# Mutating a nanobody against a DUF309 protein

Our target is a DUF309 domain-containing protein from Tateyamaria, possibly just one domain of it. The site we'll look at is mostly helical, with greasy side chains bordered by charged ones.

Here is the target: MTEVDMQKSHAWRAGMLYRQEGFFWECHEVLEPLWLVAPPGTLRSFLQANIQMANALLKLKMGRPNAAMRLCKIVDEHLDACAPRMVILGQSVQALRKEAIALAQILQESQ

And here is the starting nanobody: DVQLQASGGGSVQAGGSLRLSCVASQNIFNFYQLGWYRQVPGSQRERVALILLDRIKYAGSVEGRFTISRDNAKNSIYLQMNNLKPEDSAVYYCRARGVDDYWGQGTQVTVSS

A model of the two together, with the target as the first chain:
């Protein structure tokens, strides 16, 4: 499965819609099969980052802000492995990074 | 380029109720801390109520009287204000804080004795 095929897939599109609408467990579930078949490299690292961002938001929704904050840092690490790519699966790598950083900062200030 | 439009302010007697609304021009709410702040002239803007996903925090002075909520389908947050007191009189501002920081234009709440 090429990156272009994956970007057009129902699983990727559903995952992005689930995250937008606050269905974070469902987002994780539909992205995991894509991650499993992705070859090692920037595509796989980007899928891991998206899965862990969904996990961070899920932990926050469950009342676990410290776990959410740790997962945001893990997202940032996976996105480091996406360098030097700026866009993967039609999504900005830096936009996801900024979202994870902003969430971690808000959660840290709430401690 | 996200706009927040606050409404629902007005004048009410002490003990009364008001419901504030804030509508966003775009769906940004799942990654943003949303909230209501208030400001009396000559004072700093103070936090009233914050919501991030399902986590809610209130200022001690309003807890038990005010309820923040949101409706993602309508891109809206609300502040239900019950048992209003004269010290609640202020301009109320909604805020969406995340990657960017957006403020509504404010809505005046005036509580008379």

Numbering runs sequentially along each chain, without an antibody scheme. Every structure here, and every rise, fall or lack of change in affinity, is computed rather than measured. Each step mutates the parent sequence, meaning the best nanobody so far.

## Step 1: Phe31 to Glu, Arg97 to Tyr, Val99 to Tyr

In CDR1, Phe31 rests against the target's Arg19 and Leu57. In CDR3, Arg97 lies on target Ile106 and forms a salt bridge with Glu109, while Val99 meets target Lys98 and Glu99. Predicted affinity falls sharply, and no reliable placement emerges. Losing both a greasy contact and a charge pair may be too much.

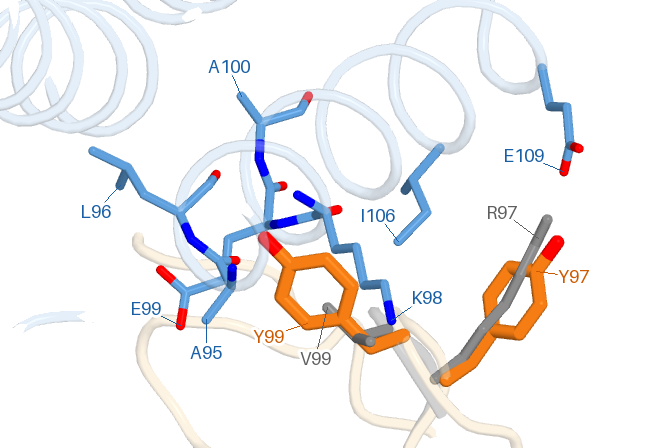
Val99 to Tyr and Arg97 to Tyr, overlaid on the parent's pose near target Lys98, Glu99, Ile106 and Glu109, with old side chains gray, new ones orange and target residues blue. Throughout, dashed lines are the polar contacts of just the one model drawn; some don't hold up in repeat predictions, and the text doesn't count them.

## Step 2: Asn30 to Tyr, Asp54 to Glu, Arg97 to Trp

Asn30 in CDR1 hydrogen-bonds to the backbone of target Gln20, Asp54 in CDR2 grazes target Lys61, and Arg97 holds its salt bridge. The modelled interaction gets much weaker, with no dependable structure. Tryptophan cannot supply arginine's charge, which may contribute.

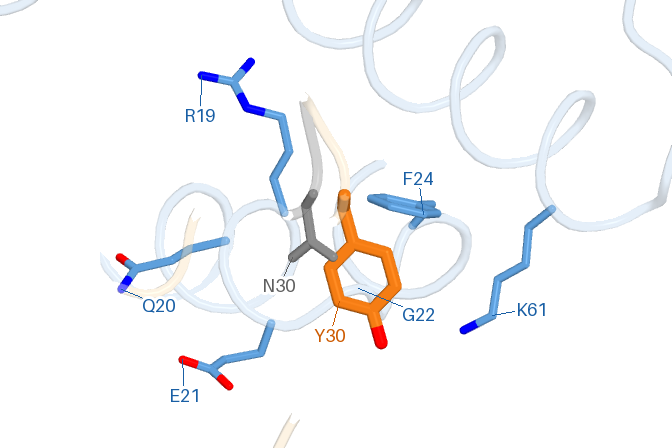
Asn30 to Tyr near target Arg19, Gln20 and Glu21.

## Step 3: Phe31 to Ser, Leu52 to Phe

Phe31 covers target Arg19 and Leu57, and Leu52 in CDR2 touches target Leu60. This variant is predicted to bind worse. Phe52 reaches target Leu103 and Ile106 as well as Leu60, but Ser31 makes no lasting contact. Perhaps the lost ring matters more than the added one.

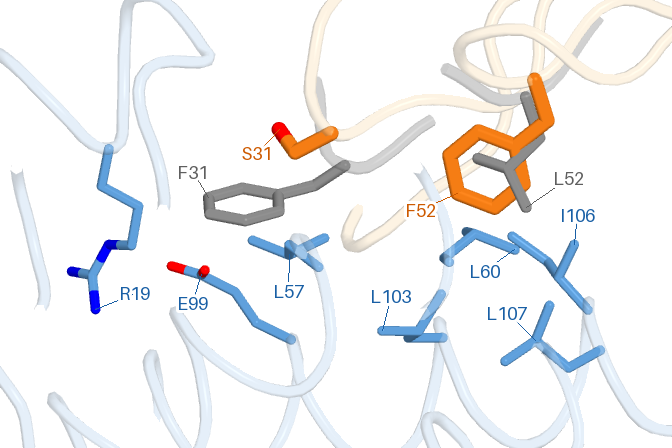
Leu52 to Phe and Phe31 to Ser, with target Arg19, Leu57, Leu60 and Leu103.

## Step 4: Gln33 to Glu, Arg55 to Tyr

Gln33 in CDR1 sits against target Ile106, and Arg55 in CDR2 lies along target Leu60 and Pro65. Predicted affinity decreases. Both replacements keep the same partners, so the contacts don't explain it, though a charge beside isoleucine could be costly.

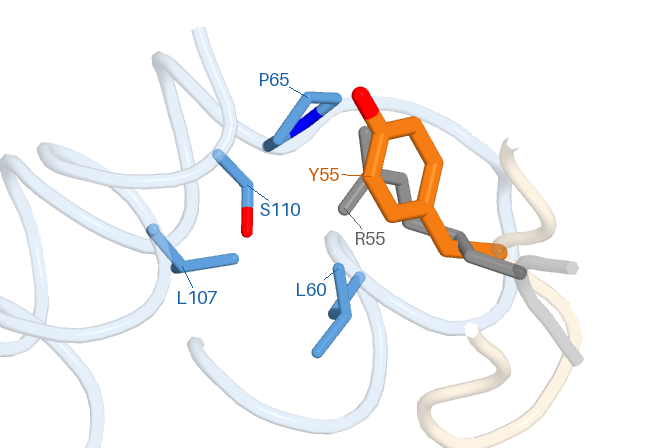
Arg55 to Tyr beside target Leu60 and Pro65.

## Step 5: Phe31 to Arg, Arg97 to Asn

Here we replace the ring on target Arg19 and Leu57, and the partner of target Ile106 and Glu109. The pair is expected to hurt. Arg31 only brushes target Glu99, and Asn97 hardly reaches Ile106. A new hydrogen bond from binder Asn27 to target Glu21 apparently cannot compensate.

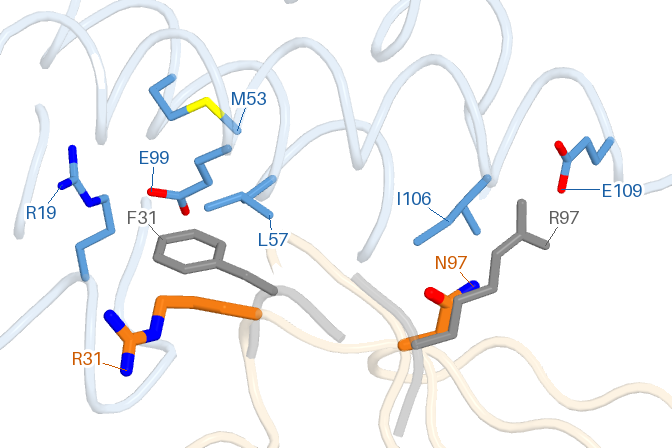
Phe31 to Arg and Arg97 to Asn, with target Arg19, Leu57, Ile106 and Glu109.

## Step 6: Gln33 to Ile, Lys57 to Ser

Gln33 touches target Ile106, while Lys57 in CDR2 hydrogen-bonds to the backbone of target Ser110. Predicted affinity drops steeply, leaving the binding position uncertain. Serine may be too short to keep that bond.

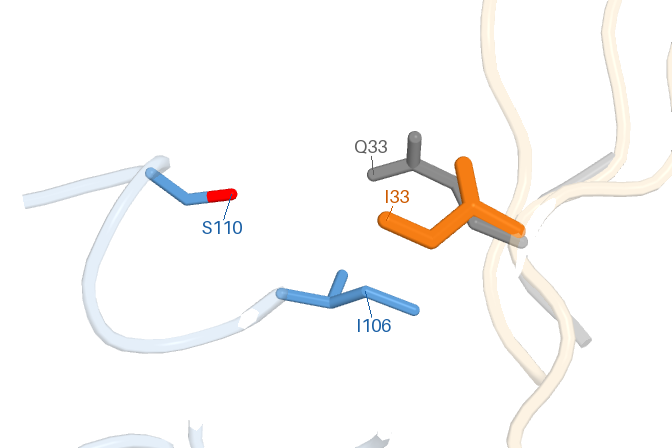
Gln33 to Ile, overlaid on the parent's pose near target Ile106 and Ser110.

## Step 7: Leu52 to Val, Leu53 to Met, Val99 to Lys

Both CDR2 leucines touch target Leu60, with Leu53 also reaching Phe24, and Val99 meets target Lys98 and Glu99. The result is predicted to bind far worse, without a trustworthy complex. Reshaping the leucines may spoil their fit, and the new lysine could repel target Lys98.

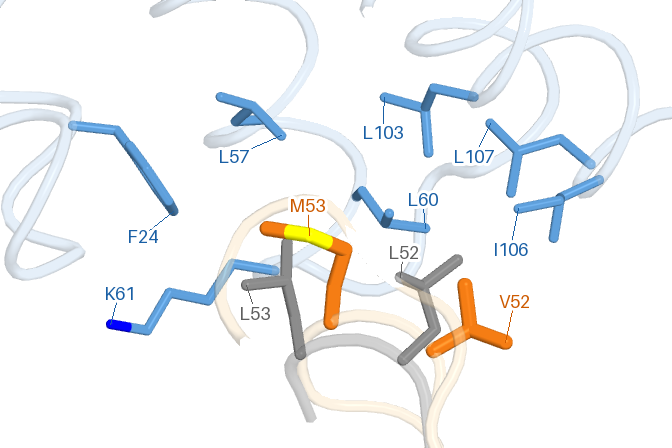
Leu52 to Val and Leu53 to Met, overlaid on the parent's pose near target Phe24 and Leu60.

## Step 8: Phe31 to Met, Leu53 to Tyr

Phe31 leans on target Arg19 and Leu57, and Leu53 on target Phe24 and Leu60. The modelled interaction gets weaker. Met31 keeps Leu57 but trades Arg19 for Glu99, while Tyr53 adds target Leu57 and Lys61. Touching more residues need not mean fitting better, and the missing ring at 31 may count.

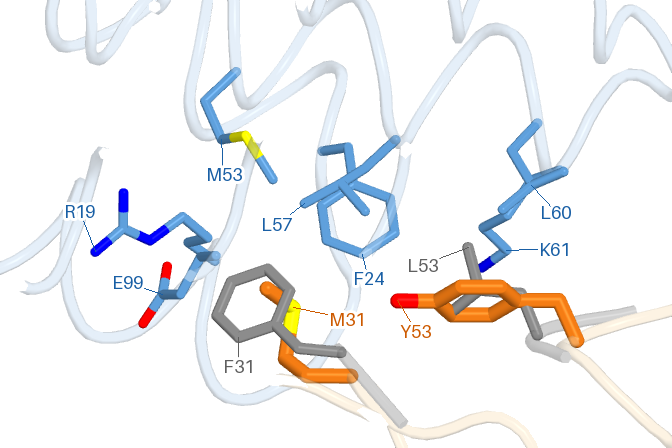
Leu53 to Tyr and Phe31 to Met, with target Arg19, Phe24, Leu57 and Leu60.

## Step 9: Leu53 to Asn, Arg97 to Leu

Leu53 covers target Phe24 and Leu60, and Arg97 pairs with target Glu109. A large decrease in predicted affinity follows, and the placement is unresolved. The chemistry looks reversed: a polar group for a greasy patch, and a greasy one for a charged partner.

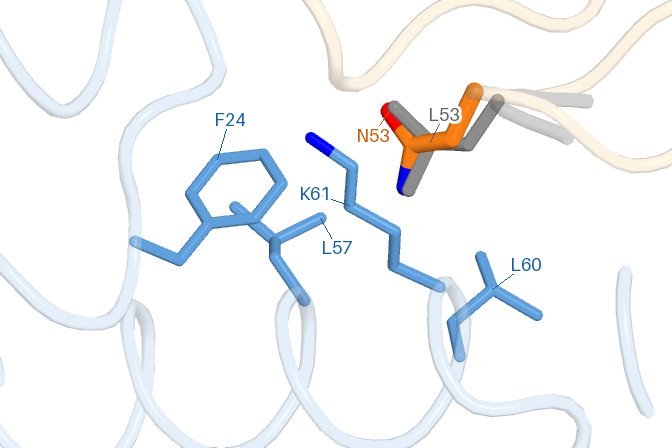
Leu53 to Asn near target Phe24, Leu57 and Leu60.

## Step 10: Asn30 to Leu, Leu52 to Tyr

Asn30 bonds to the backbone of target Gln20, and Leu52 adjoins target Leu60. These mutations are expected to hurt badly, and yield no convincing complex. Leucine's side chain cannot hydrogen-bond, and tyrosine may crowd the hydrophobic patch.

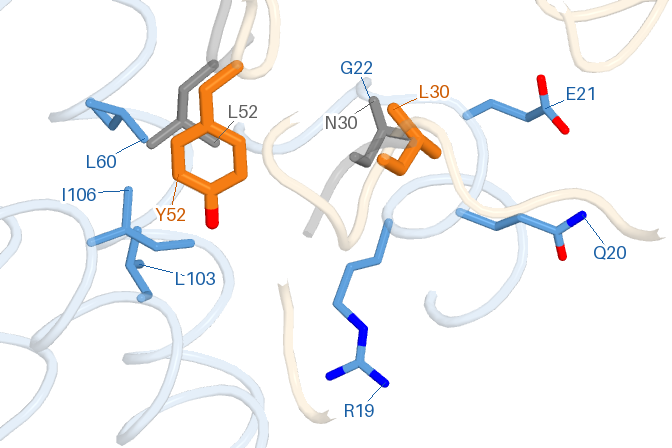
Leu52 to Tyr and Asn30 to Leu, with target Gln20, Leu60 and Leu103.

## Step 11: Phe31 to Tyr, Arg55 to Asn

Phe31 contacts target Arg19 and Leu57, and Arg55 contacts target Leu60 and Pro65. Predicted affinity increases, so this becomes the parent sequence. Tyr31 keeps the ring and its partners, while Asn55 hydrogen-bonds to the backbone of Leu60. A short amide anchoring the backbone may suit this spot better than a long, flexible arginine, although we can't separate the two mutations.

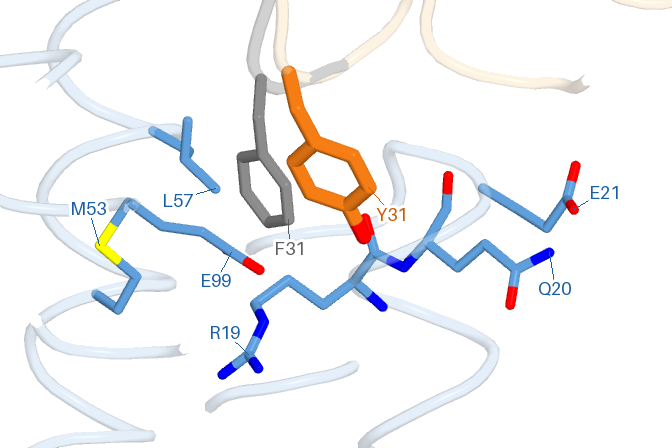
Phe31 to Tyr beside target Arg19 and Leu57.

## Step 12: Tyr32 to Phe, Gln33 to Leu, Asp54 to Glu

Tyr32 in CDR1 has no regular target partner, Gln33 touches target Ile106, and Asp54 now rests against target Lys61. Predicted affinity falls a long way. With no reliable structure, these modest changes have no clear explanation.

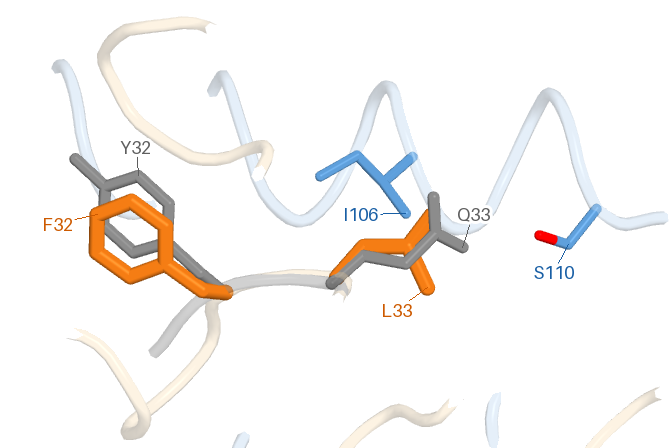
Gln33 to Leu and Tyr32 to Phe, overlaid on the parent's pose near target Ile106 and Ser110.

## Step 13: Tyr32 to Phe, Gln33 to Leu

Now Asp54 stays, and we change only the unengaged Tyr32 and Gln33, the neighbour of target Ile106. Again the modelled interaction gets much weaker and the placement is uncertain. So the previous loss did not require Glu54.

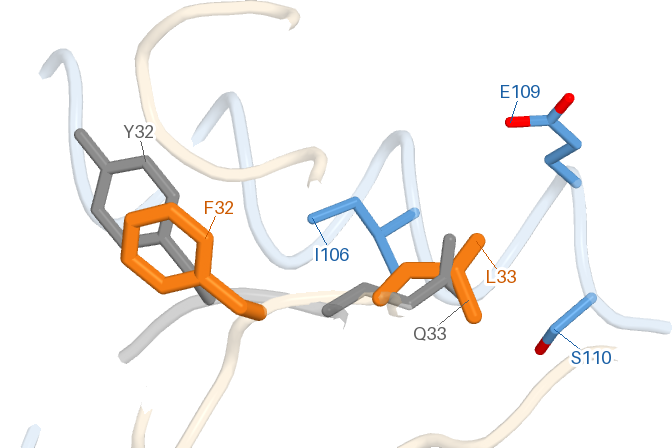
Gln33 to Leu and Tyr32 to Phe near target Ile106, Glu109 and Ser110.

## Step 14: Asp54 to Tyr, Gly98 to Arg, Val99 to Ile

Asp54 meets target Lys61, Gly98 in CDR3 skims target Ala102 and Ile106, and Val99 meets target Lys98 and Glu99. The variant is predicted to bind worse. Yet Tyr54 and Ile99 keep those partners, Arg98 forms a salt bridge with target Glu99, and binder Gln33 bonds to target Ser110. Losing the acid beside Lys61, or glycine's flexibility, might outweigh these gains.

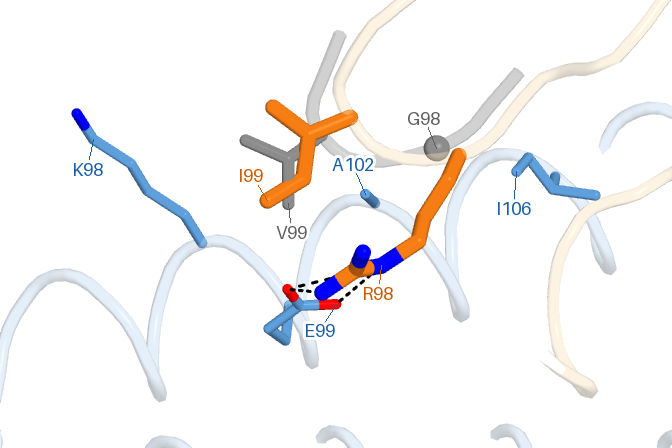
Val99 to Ile and Gly98 to Arg, with target Lys98, Glu99 and Ala102.

## Step 15: Asn30 to Ser, Leu53 to Arg, Lys57 to Ser

Asn30 and Lys57 bond to the target backbone at Gln20 and Ser110, while Leu53 touches target Phe24, Leu60 and Lys61. Predicted affinity decreases greatly, and no credible arrangement appears. Both bonds are at risk, and arginine probably suits that greasy patch poorly.

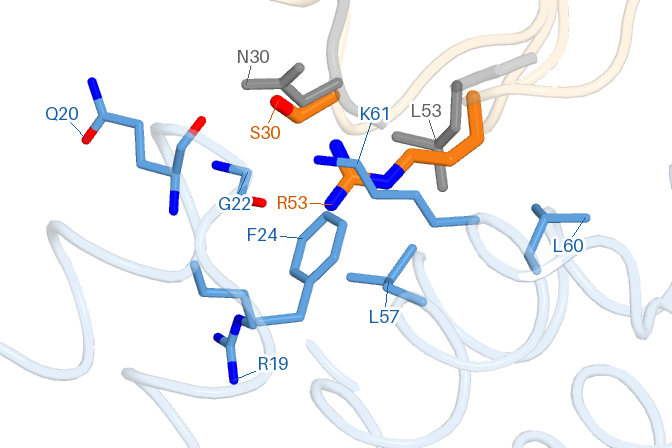
Leu53 to Arg and Asn30 to Ser, overlaid on the parent's pose near target Gln20, Phe24 and Leu60.

## Step 16: Leu53 to Gly, Arg97 to Tyr

Leu53 occupies the patch around target Leu60, and Arg97 spans target Ile106 and Glu109. The combination is expected to hurt severely, and its position stays unsettled. Glycine presumably leaves a hole, while tyrosine gives up the charge pair.

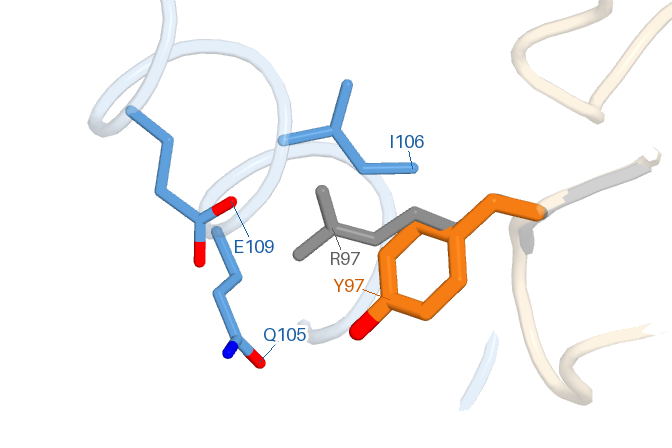
Arg97 to Tyr, overlaid on the parent's pose near target Gln105, Ile106 and Glu109.

## Step 17: Leu53 to Arg, Gly98 to Arg

Leu53 contacts target Phe24, Leu60 and Lys61, and Gly98 lies lightly against target Ala102 and Ile106. The modelled interaction gets far weaker, and the nanobody shifts. Arg53 moves to target Gly63 and Lys61, bonding to the latter's backbone, while Arg98 makes only glancing contacts. Binder Gln33 and Arg47 gain polar links around target Glu109, but Tyr31, Asp54 and Val99 lose target Leu57, Lys61 and Lys98, respectively. The new links seem a poor trade for that packing.

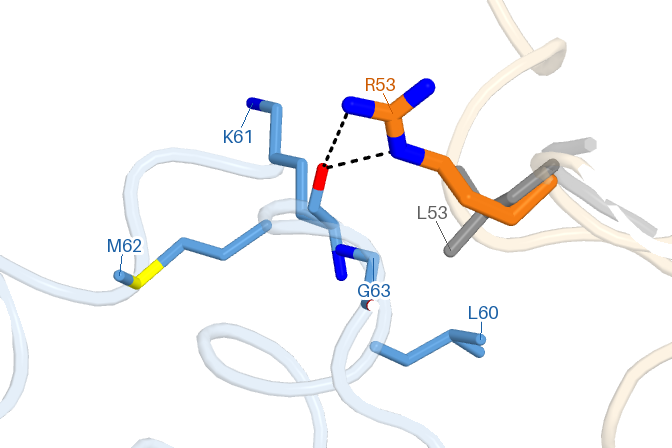
Leu53 to Arg near target Leu60, Lys61 and Gly63, with the old binder overlaid on the new pose.

## Step 18: Tyr31 to Phe, Arg97 to Pro, Gly98 to Leu

Tyr31 touches target Arg19 and Leu57, Arg97 pairs with target Glu109, and Gly98 grazes target Ala102 and Ile106. Down goes predicted affinity, by a wide margin, with no dependable complex. Phenylalanine made the same contacts earlier, so suspicion falls on CDR3, where proline removes the charge and may distort the loop.

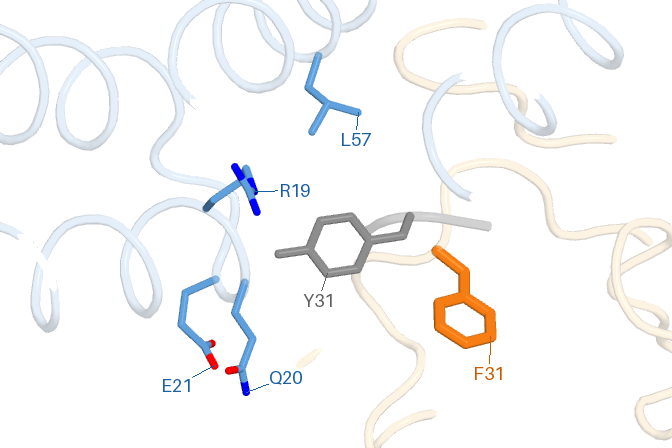
Tyr31 to Phe, overlaid on the parent's pose near target Arg19 and Leu57.

## Step 19: Phe29 to Thr, Tyr32 to Phe, Gln33 to Leu

In CDR1, neither Phe29 nor Tyr32 consistently touches the target, and Gln33 meets target Ile106. Predicted affinity rises, and we keep all three mutations.

The nanobody shifts, and Phe32 settles against target Leu57, Glu99, Leu103 and Ile106, a largely greasy surface that suits a plain ring. Leu33 stays on Ile106, while Tyr31 leaves Leu57. Binder Asp54 gains a salt bridge with target Lys61, Arg97 bonds to target Gln105, and framework Arg47 bonds to the backbone of target Ser110.

Compare step 13: the only difference is Thr29, which has no lasting target contact. It may act indirectly, letting CDR1 rearrange so that Phe32 can reach the target.

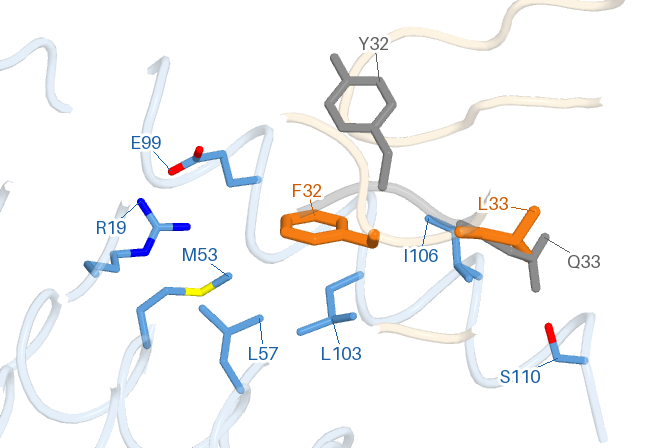
Tyr32 to Phe and Gln33 to Leu, with target Leu57, Glu99, Leu103 and Ile106.

## What this target asks of a binder

The best design carries Phe29 to Thr, Phe31 to Tyr, Tyr32 to Phe, Gln33 to Leu and Arg55 to Asn. It is predicted to bind far better than the start, with a confidently modelled interface.

Its sequence is: DVQLQASGGGSVQAGGSLRLSCVASQNITNYFLLGWYRQVPGSQRERVALILLDNIKYAGSVEGRFTISRDNAKNSIYLQMNNLKPEDSAVYYCRARGVDDYWGQGTQVTVSS

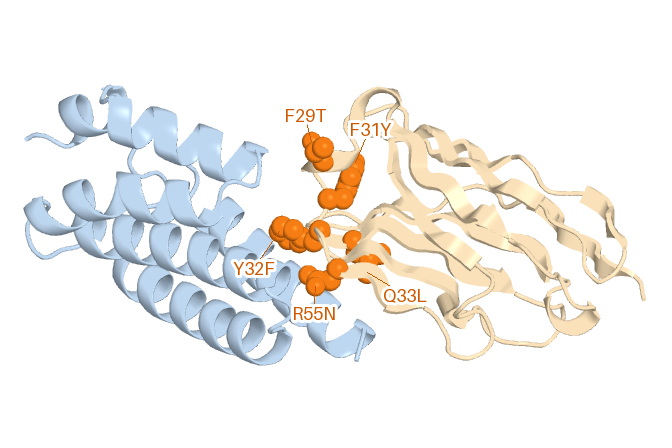
The whole final complex, with the target pale blue, the binder pale orange and side chains that differ from the start as orange spheres.

The predictions favor a hydrophobic center on target Leu57, Leu60, Leu103 and Ile106, covered by a ring at binder position 32 and leucines at 33 and 53. Phe32 and Leu33 are favored only alongside Thr29. Binder Val99 adds a compact contact with target Lys98 and Glu99.

Around that center, they favor matched polar groups: an acid at binder 54 for target Lys61, an arginine at 97 for target Glu109 and Gln105, and Asn55 and Arg47 for the target backbone at Leu60 and Ser110.

They argue against replacing binder Leu53 or Arg97, removing the ring at 31, or putting bulk at 98. Every such variant is predicted to bind worse, though each carries other mutations too, so these cautions rest on patterns rather than isolated tests.